# Editing a minibinder for a greasy surface bordered by acids

A surface that mixes hydrocarbon with charge poses a chemical problem: a binder must cover the nonpolar side chains without stripping the charged ones of water and leaving them unpartnered. The target here was a STAS/SEC14 domain-containing protein from Aliikangiella coralliicola, and the binder was an 87-residue helical miniprotein.

Target sequence: MFMEMNYDIEIKKECEIMIVRISGCLNNTTVVELIDAIQKTQDRKKNYHRLYDLTQVELEITIKDFDFVLSHAWEKFNVAGVEHRVAFVAQDEFTLMLLDLYKTQSRKYAFHYVEYFENESDAIQWLQETD

Starting binder: QASDRTQRRRFKKVLRELAENDPELFAMAAYFYLRFLARRNGRGVDPSSIDPDDFYAKDVDYGELAFALSFDDEDDEEFLRFIRRRQ

Co-folded model of the target and the binder:
Amino acid sequence: MFMEMNYDIEIKKECEIMIVRISGCLNNTTVVELIDAIQKTQDRKKNYHRLYDLTQVELEITIKDFDFVLSHAWEKFNVAGVEHRVAFVAQDEFTLMLLDLYKTQSRKYAFHYVEYFENESDAIQWLQETD
Amino acid sequence: QASDRTQRRRFKKVLRELAENDPELFAMAAYFYLRFLARRNGRGVDPSSIDPDDFYAKDVDYGELAFALSFDDEDDEEFLRFIRRRQ
Repeated sequence: MFMEMNYDIEIKKECEIMIVRISGCLNNTTVVELIDAIQKTQDRKKNYHRLYDLTQVELEITIKDFDFVLSHAWEKFNVAGVEHRVAFVAQDEFTLMLLDLYKTQSRKYAFHYVEYFENESDAIQWLQETD
Repeated sequence: QASDRTQRRRFKKVLRELAENDPELFAMAAYFYLRFLARRNGRGVDPSSIDPDDFYAKDVDYGELAFALSFDDEDDEEFLRFIRRRQ
């Protein structure tokens, strides 16, 4: 494994948002490691909305891996009847292209809403929207 | 900043895979590739003028779009010609 991934998890309890800042290489192996780390941090009965900062990341995930990543994330974070939102922040066009494809495939998972943004403040605003 | 050649190669690998497997996703990926080219090459295309809905329009010929992107990784001329005709 030639993975050098680093992450920092910040919980903003007042707005119920978890911010995950990632750097280095993100692939299928490091994605599982990241999800496991988030699970250890998060109360299982409370599903904070998540912001992933991918501005410093090199994605090595391919399109064929999206179903694996989506199903794994949904399996770990789904709480029946509880809506959760996932916002990604990126500025590189290749990363944005992959995020759009990921968002499109995410629509088959109930109560799981994916969006991407080019800046953090827009992502936070979207995560704070209530029904 | 990764070199433009490397990023262009990564883009086109994804685009070729989508052209074979999912034409609707291919159209959206091509939109982001146009944005990449416009921001880096200064070819007279304003990135803010690119409307993603134009790539979902019913009159988009996905076969022509895929063909325009089938050339060598360093040659985007057919793709840019295709885009200019639609503007």

At the site, target residues I63, F94, L96, M97 and L101 offered nonpolar surface beside the acidic D92, E93, D100 and E118. The binder approached with its first two helices. All structures and outcomes below were computed, and none was tested in the laboratory. Each trial edited the current lead, initially the starting binder, and edits always refer to binder residues.

## Trial 1: R10Y/M28R

R10Y/M28R left predicted binding essentially unchanged and was not kept. In helix 1, tyrosine preserved R10's contact with target F94 but lost its hydrogen bond to the backbone of target L59. In helix 2, M28 had only grazed target D100, whereas arginine formed a salt bridge with it, hydrogen-bonded to target T104 and lay against target L101. Gains and losses may have cancelled.

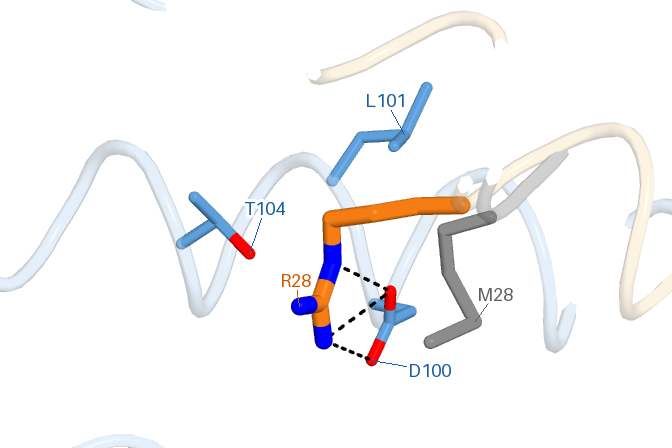
M28R beside target D100, L101 and T104, with the old side chain gray, the new one orange and target residues blue. Dashes in these pictures mark polar contacts in a single prediction; the description keeps to bonds found in a majority of the models.

## Trial 2: R10L/V14I/A29F/F36R

R10L/V14I/A29F/F36R gave a far poorer predicted binder, with no reliable placement on the target. Binder V14 and A29 had both rested on target M97, so larger side chains may have crowded it. However, the edits also removed R10's hydrogen-bonding group and the F36 ring next to target E93, leaving the cause open.

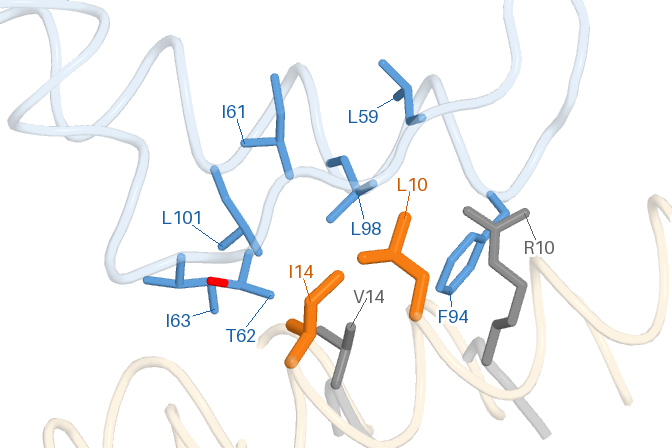
V14I and R10L near target L59, I63 and F94.

## Trial 3: R35N/Y56K

With R35N/Y56K, the modelled interaction got weaker. R35, in helix 2, had lain against target E93 and paired with target E118; the shorter, neutral asparagine held neither. Loop residue 56 lost its faint contact with target D100, and the binder shifted. Losing the salt bridge was a plausible cause.

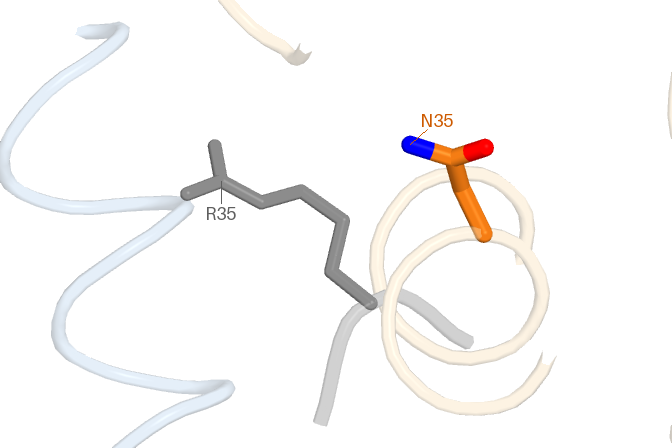
R35N with the old binder laid onto the new pose, and no target residue close enough to draw.

## Trial 4: Q7Y/L18W

Q7Y/L18W was predicted to destabilize the complex severely. In helix 1, Q7 had brushed target D92 and F94, while L18 had nestled against target I63 and L101. The variant could not be positioned with confidence, perhaps because the bulky rings did not fit.

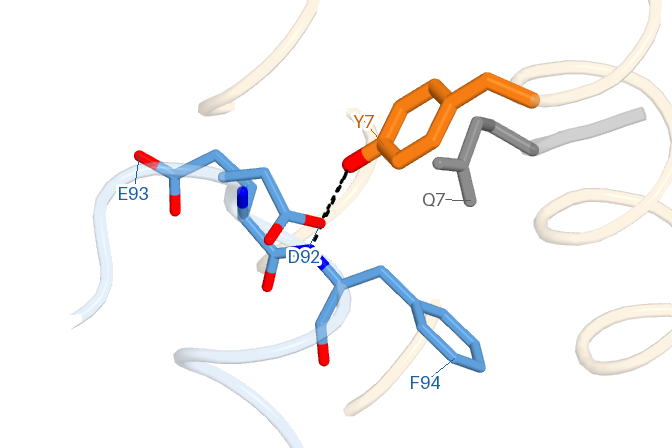
Q7Y beside target D92, E93 and F94.

## Trial 5: F11W/F32M

F11W/F32M ranked far lower and yielded no trustworthy binding mode. Binder F11 had covered target E93, F94 and M97, and binder F32 had spanned target L96, M97, D100 and Y116. Both replacements were hydrophobic, which suggested that shape mattered at one or both positions.

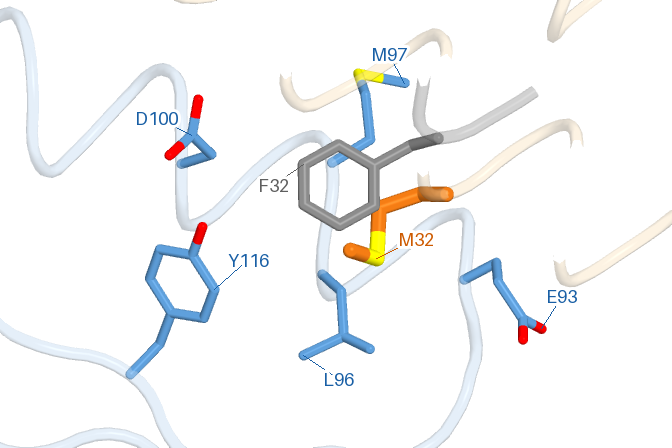
F32M laid onto the earlier pose, near target L96, M97, D100 and Y116.

## Trial 6: R10K/L25W/R35E/R39I

Predicted binding was sharply reduced by R10K/L25W/R35E/R39I, and the binder's position became uncertain. R35 and R39 had formed salt bridges with target E118 and E93, respectively; glutamate and isoleucine could not, and glutamate would probably be repelled. Added bulk at L25, beside target L101 and T104, or shortening R10 could also have contributed.

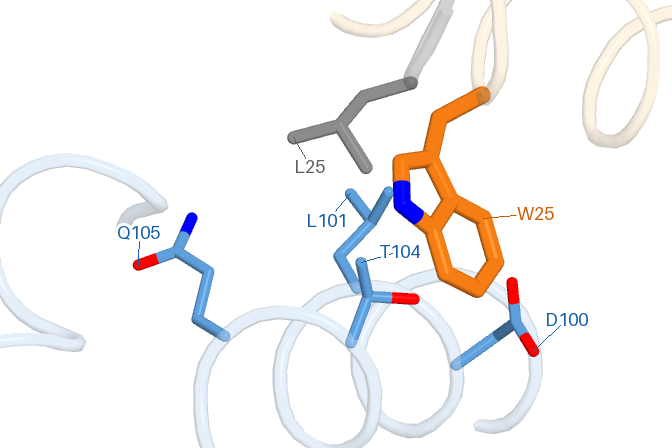
L25W laid onto the earlier pose, near target L101 and T104.

## Trial 7: M28Q/F67A

M28Q/F67A produced a better predicted binder and became the current lead. Where methionine had made only glancing contact, Q28 hydrogen-bonded to target D100 and T104 and leaned on target L101, although binder L25 lost touch with T104. An amide on a short hydrocarbon stem suits such a boundary between polar and greasy surface. Position 67, in helix 3, made no lasting target contact either way, so Q28 was the likelier, though unproven, source of the gain.

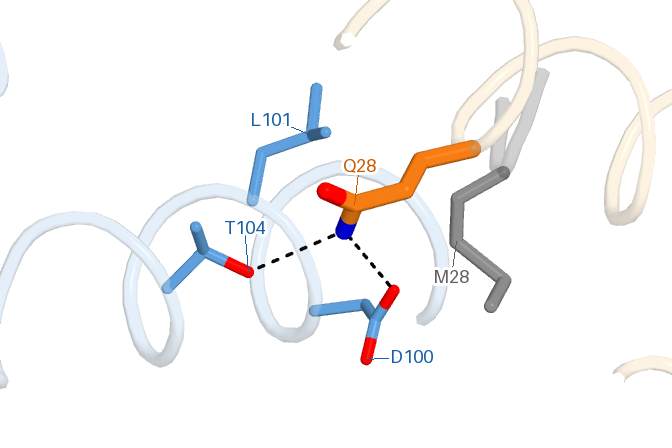
M28Q beside target D100, L101 and T104.

## Trial 8: F32G/Y56G

F32G/Y56G ranked lower. Glycine reduced F32's broad contact to a light touch on target M97, and removing Y56 cost a hydrogen bond that it made to target D100 in the current lead. The binder shifted, and R35 let go of target E93. Besides leaving a gap, glycine may have loosened helix 2.

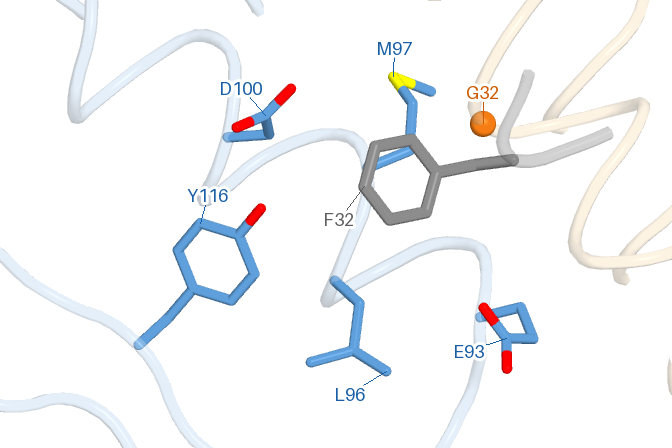
F32G near target L96, M97, D100 and Y116.

## Trial 9: V14M/Q28R

After V14M/Q28R, predicted binding was about the same, so the current lead stood. M14 stayed on target M97 while exchanging target F94 for I63. R28 kept the contacts with target L101 and T104 and met D100 through a salt bridge. As in trial 1, a variant carrying that charge pair showed no net advantage.

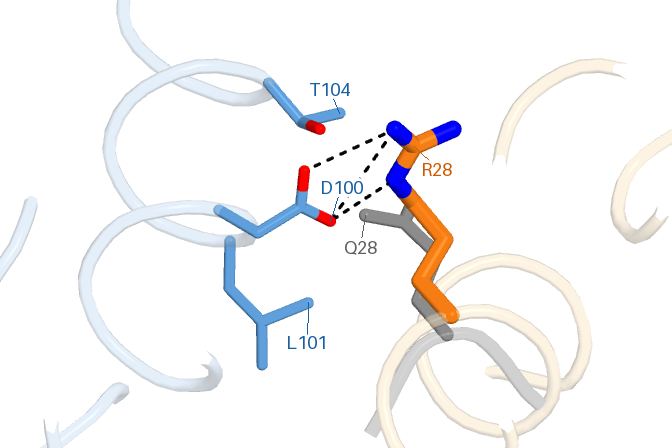
Q28R beside target D100, L101 and T104.

## Trial 10: F32I/R35Y

The modelled interaction became much weaker with F32I/R35Y. Isoleucine reached target M97, D100 and L101 but not L96 or Y116, and tyrosine lost R35's salt bridges to target E93 and E118. In the shifted complex, binder Q28 lost its hydrogen bond to target D100, and binder D4 approached the like-charged target E93.

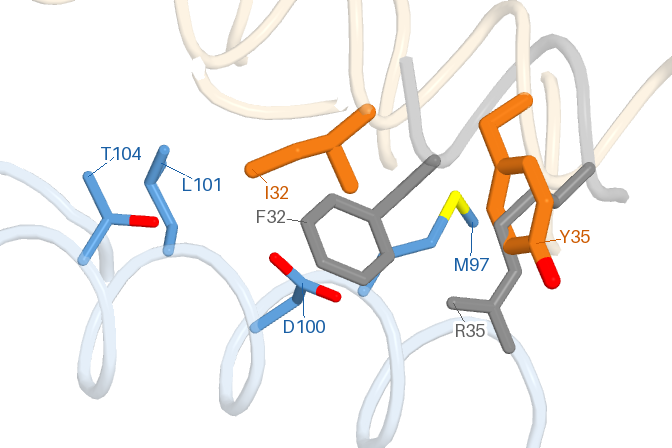
F32I and R35Y with the old binder laid onto the new pose, near target M97, D100, L101 and T104.

## Trial 11: R10F/A29Y

R10F/A29Y was a much poorer predicted binder, without a dependable docked arrangement. Phenylalanine could not reproduce R10's hydrogen bond to target L59, but an aromatic residue there had been tolerated in trial 1. Suspicion therefore fell on A29Y, which, like A29F earlier, put a ring where a methyl group had met target M97.

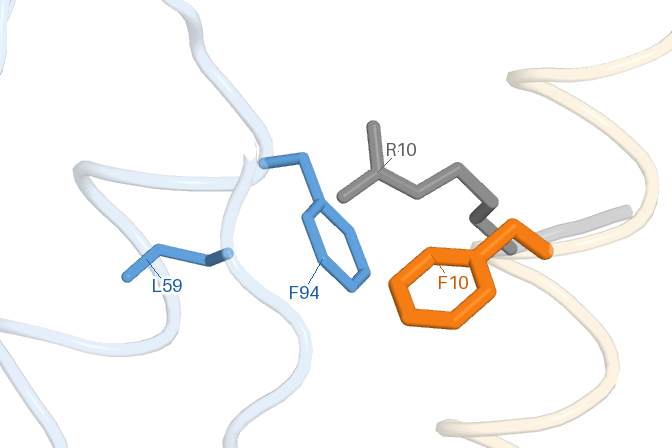
R10F laid onto the earlier pose, near target L59 and F94.

## Trial 12: F32K/F36S

F32K/F36S was predicted to destabilize the complex greatly, and no convincing pose emerged. Helix 2 lost both the ring covering target L96 and M97 and the ring against target E93. Lysine might in principle have paired with target D100, but these polar replacements probably left too little nonpolar contact.

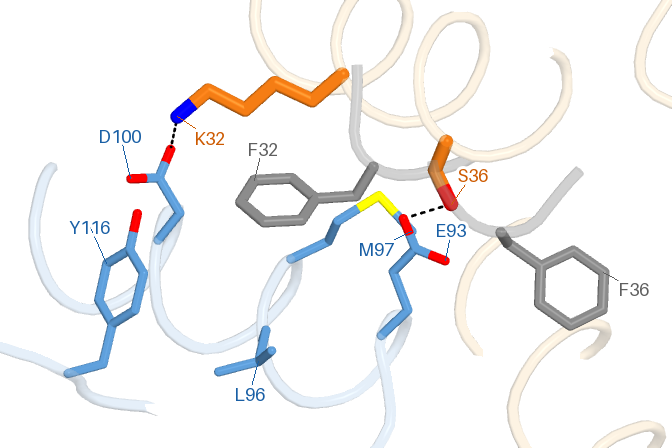
F32K and F36S near target E93, L96, M97 and D100.

## Trial 13: Q1G/R81A

Q1G/R81A improved predicted binding and was carried forward as the current lead. Neither the N-terminal residue nor position 81, in helix 4, touched the target consistently before or after. The contacts did not explain this gain.

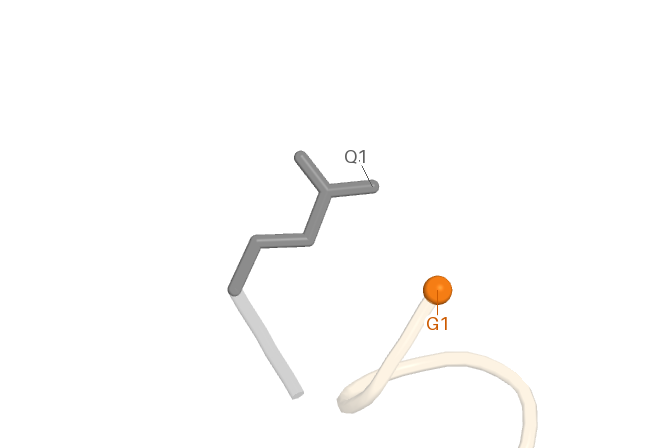
Q1G with the old binder laid onto the new pose, and no target residue near enough to draw.

## Trial 14: R10I/Q28W

R10I/Q28W ranked far below the current lead, with its placement left in doubt. Tryptophan displaced the amide that had hydrogen-bonded to target D100 and T104, and may have been too bulky there. Isoleucine also removed the group that had bonded to the backbone of target L59, so the blame could not be assigned.

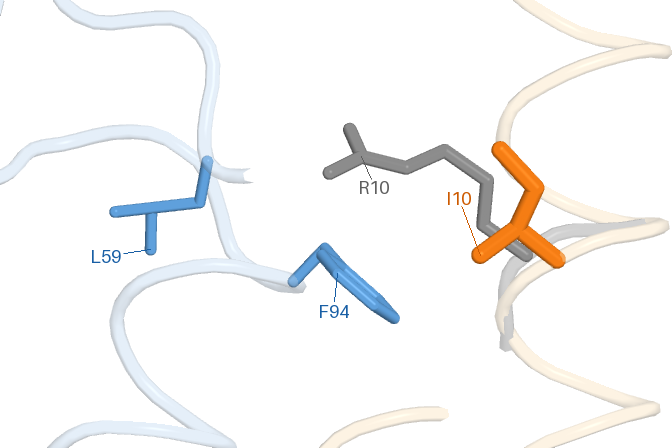
R10I laid onto the earlier pose, near target L59 and F94.

## Trial 15: R10K/F32G

R10K/F32G reduced predicted binding. K10 remained against target F94 and traded the backbone hydrogen bond for a salt bridge with target E58. G32 again only skimmed target M97, while binder L25 lost target L101 and binder R35 lost target E93. The same losses had appeared in trial 8, implicating the shared glycine.

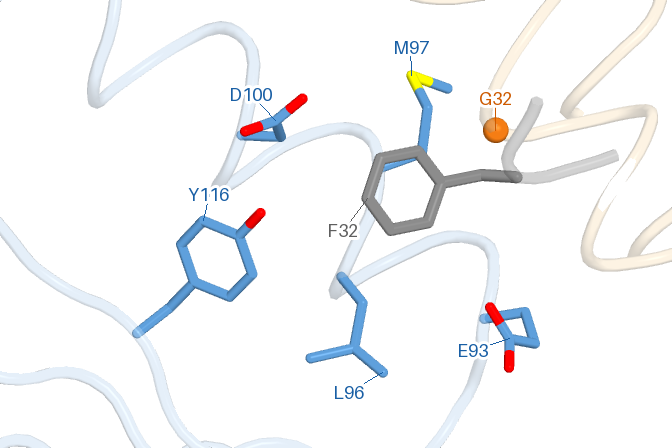
F32G among target E93, L96, M97 and D100.

## Trial 16: Q7L/F11I

With Q7L/F11I, the modelled interaction weakened greatly. Leucine exchanged Q7's hydrogen bond to target D92 for nonpolar contact with target F94. Isoleucine retained target M97 but lost F11's reach to E93 and F94. Binder R10 and A29 also lost their hold on target L59 and M97, respectively, suggesting that the disturbance spread across both helices.

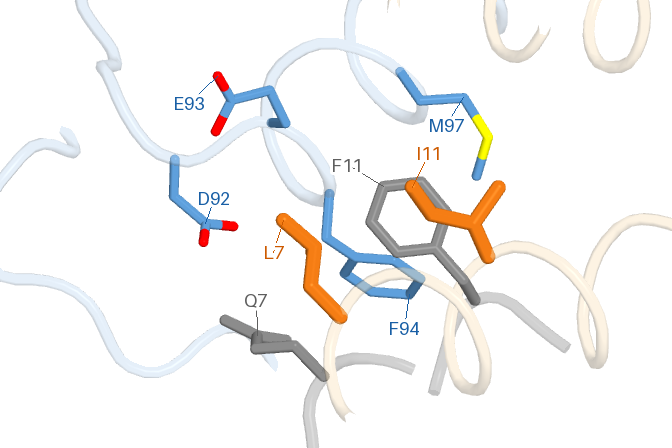
F11I and Q7L near target D92, E93, F94 and M97.

## Trial 17: L25A/D54L/Y56F/D59P

L25A/D54L/Y56F/D59P was predicted to stabilize the complex and became the current lead. Alanine at position 25 barely reached target L101, F56 gave up a marginal contact with target D100, and binder loop positions 54 and 59 remained without steady target contacts. The interface offered no explanation, though removing acidic residues or stiffening the loop with proline may have helped.

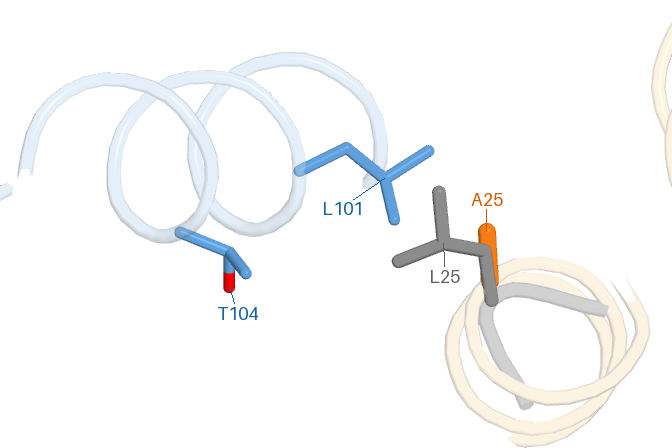
L25A beside target L101 and T104.

## The resulting design

The best design combined Q1G/L25A/M28Q/D54L/Y56F/D59P/F67A/R81A. It was a far better predicted binder than the start, with a confidently modelled interface.

Final binder: GASDRTQRRRFKKVLRELAENDPEAFAQAAYFYLRFLARRNGRGVDPSSIDPDLFFAKPVDYGELAAALSFDDEDDEEFLAFIRRRQ

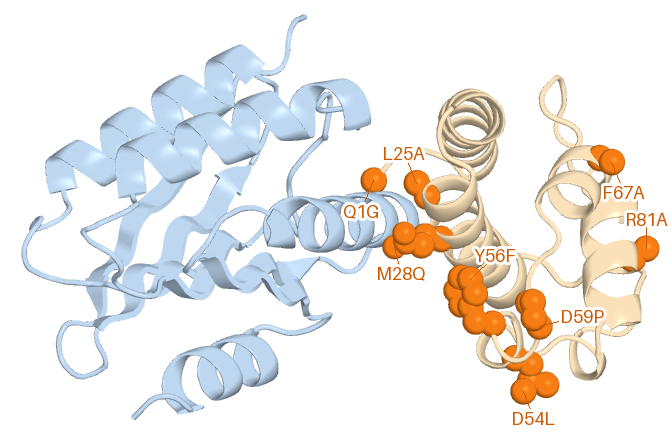
The final complex, with the target pale blue, the binder pale orange and side chains that differ from the start as orange spheres.

## What this target wants from a binder

The predictions favored a close-fitting nonpolar core around target F94 and M97: phenylalanine at binder positions 11 and 32, a medium-sized side chain at 14 and alanine at 29. Binder L18 against target I63 and F36 against target E93 extended it. Because edits always came in groups, these individual preferences remain inferences.

At the rim, the predictions favored polar partners: binder Q28 for target D100 and T104, R35 and R39 for the acidic patch of target E93 and E118, and Q7 for target D92. Binder R10 bonded to the backbone of target L59, although tyrosine was tolerated there alongside M28R. Position 25 did not need a large side chain.

The changes to avoid, on this computed evidence, were replacing the core phenylalanines, removing the positive charges facing the acidic patch, and introducing bulky rings at binder positions 18, 25, 28 or 29.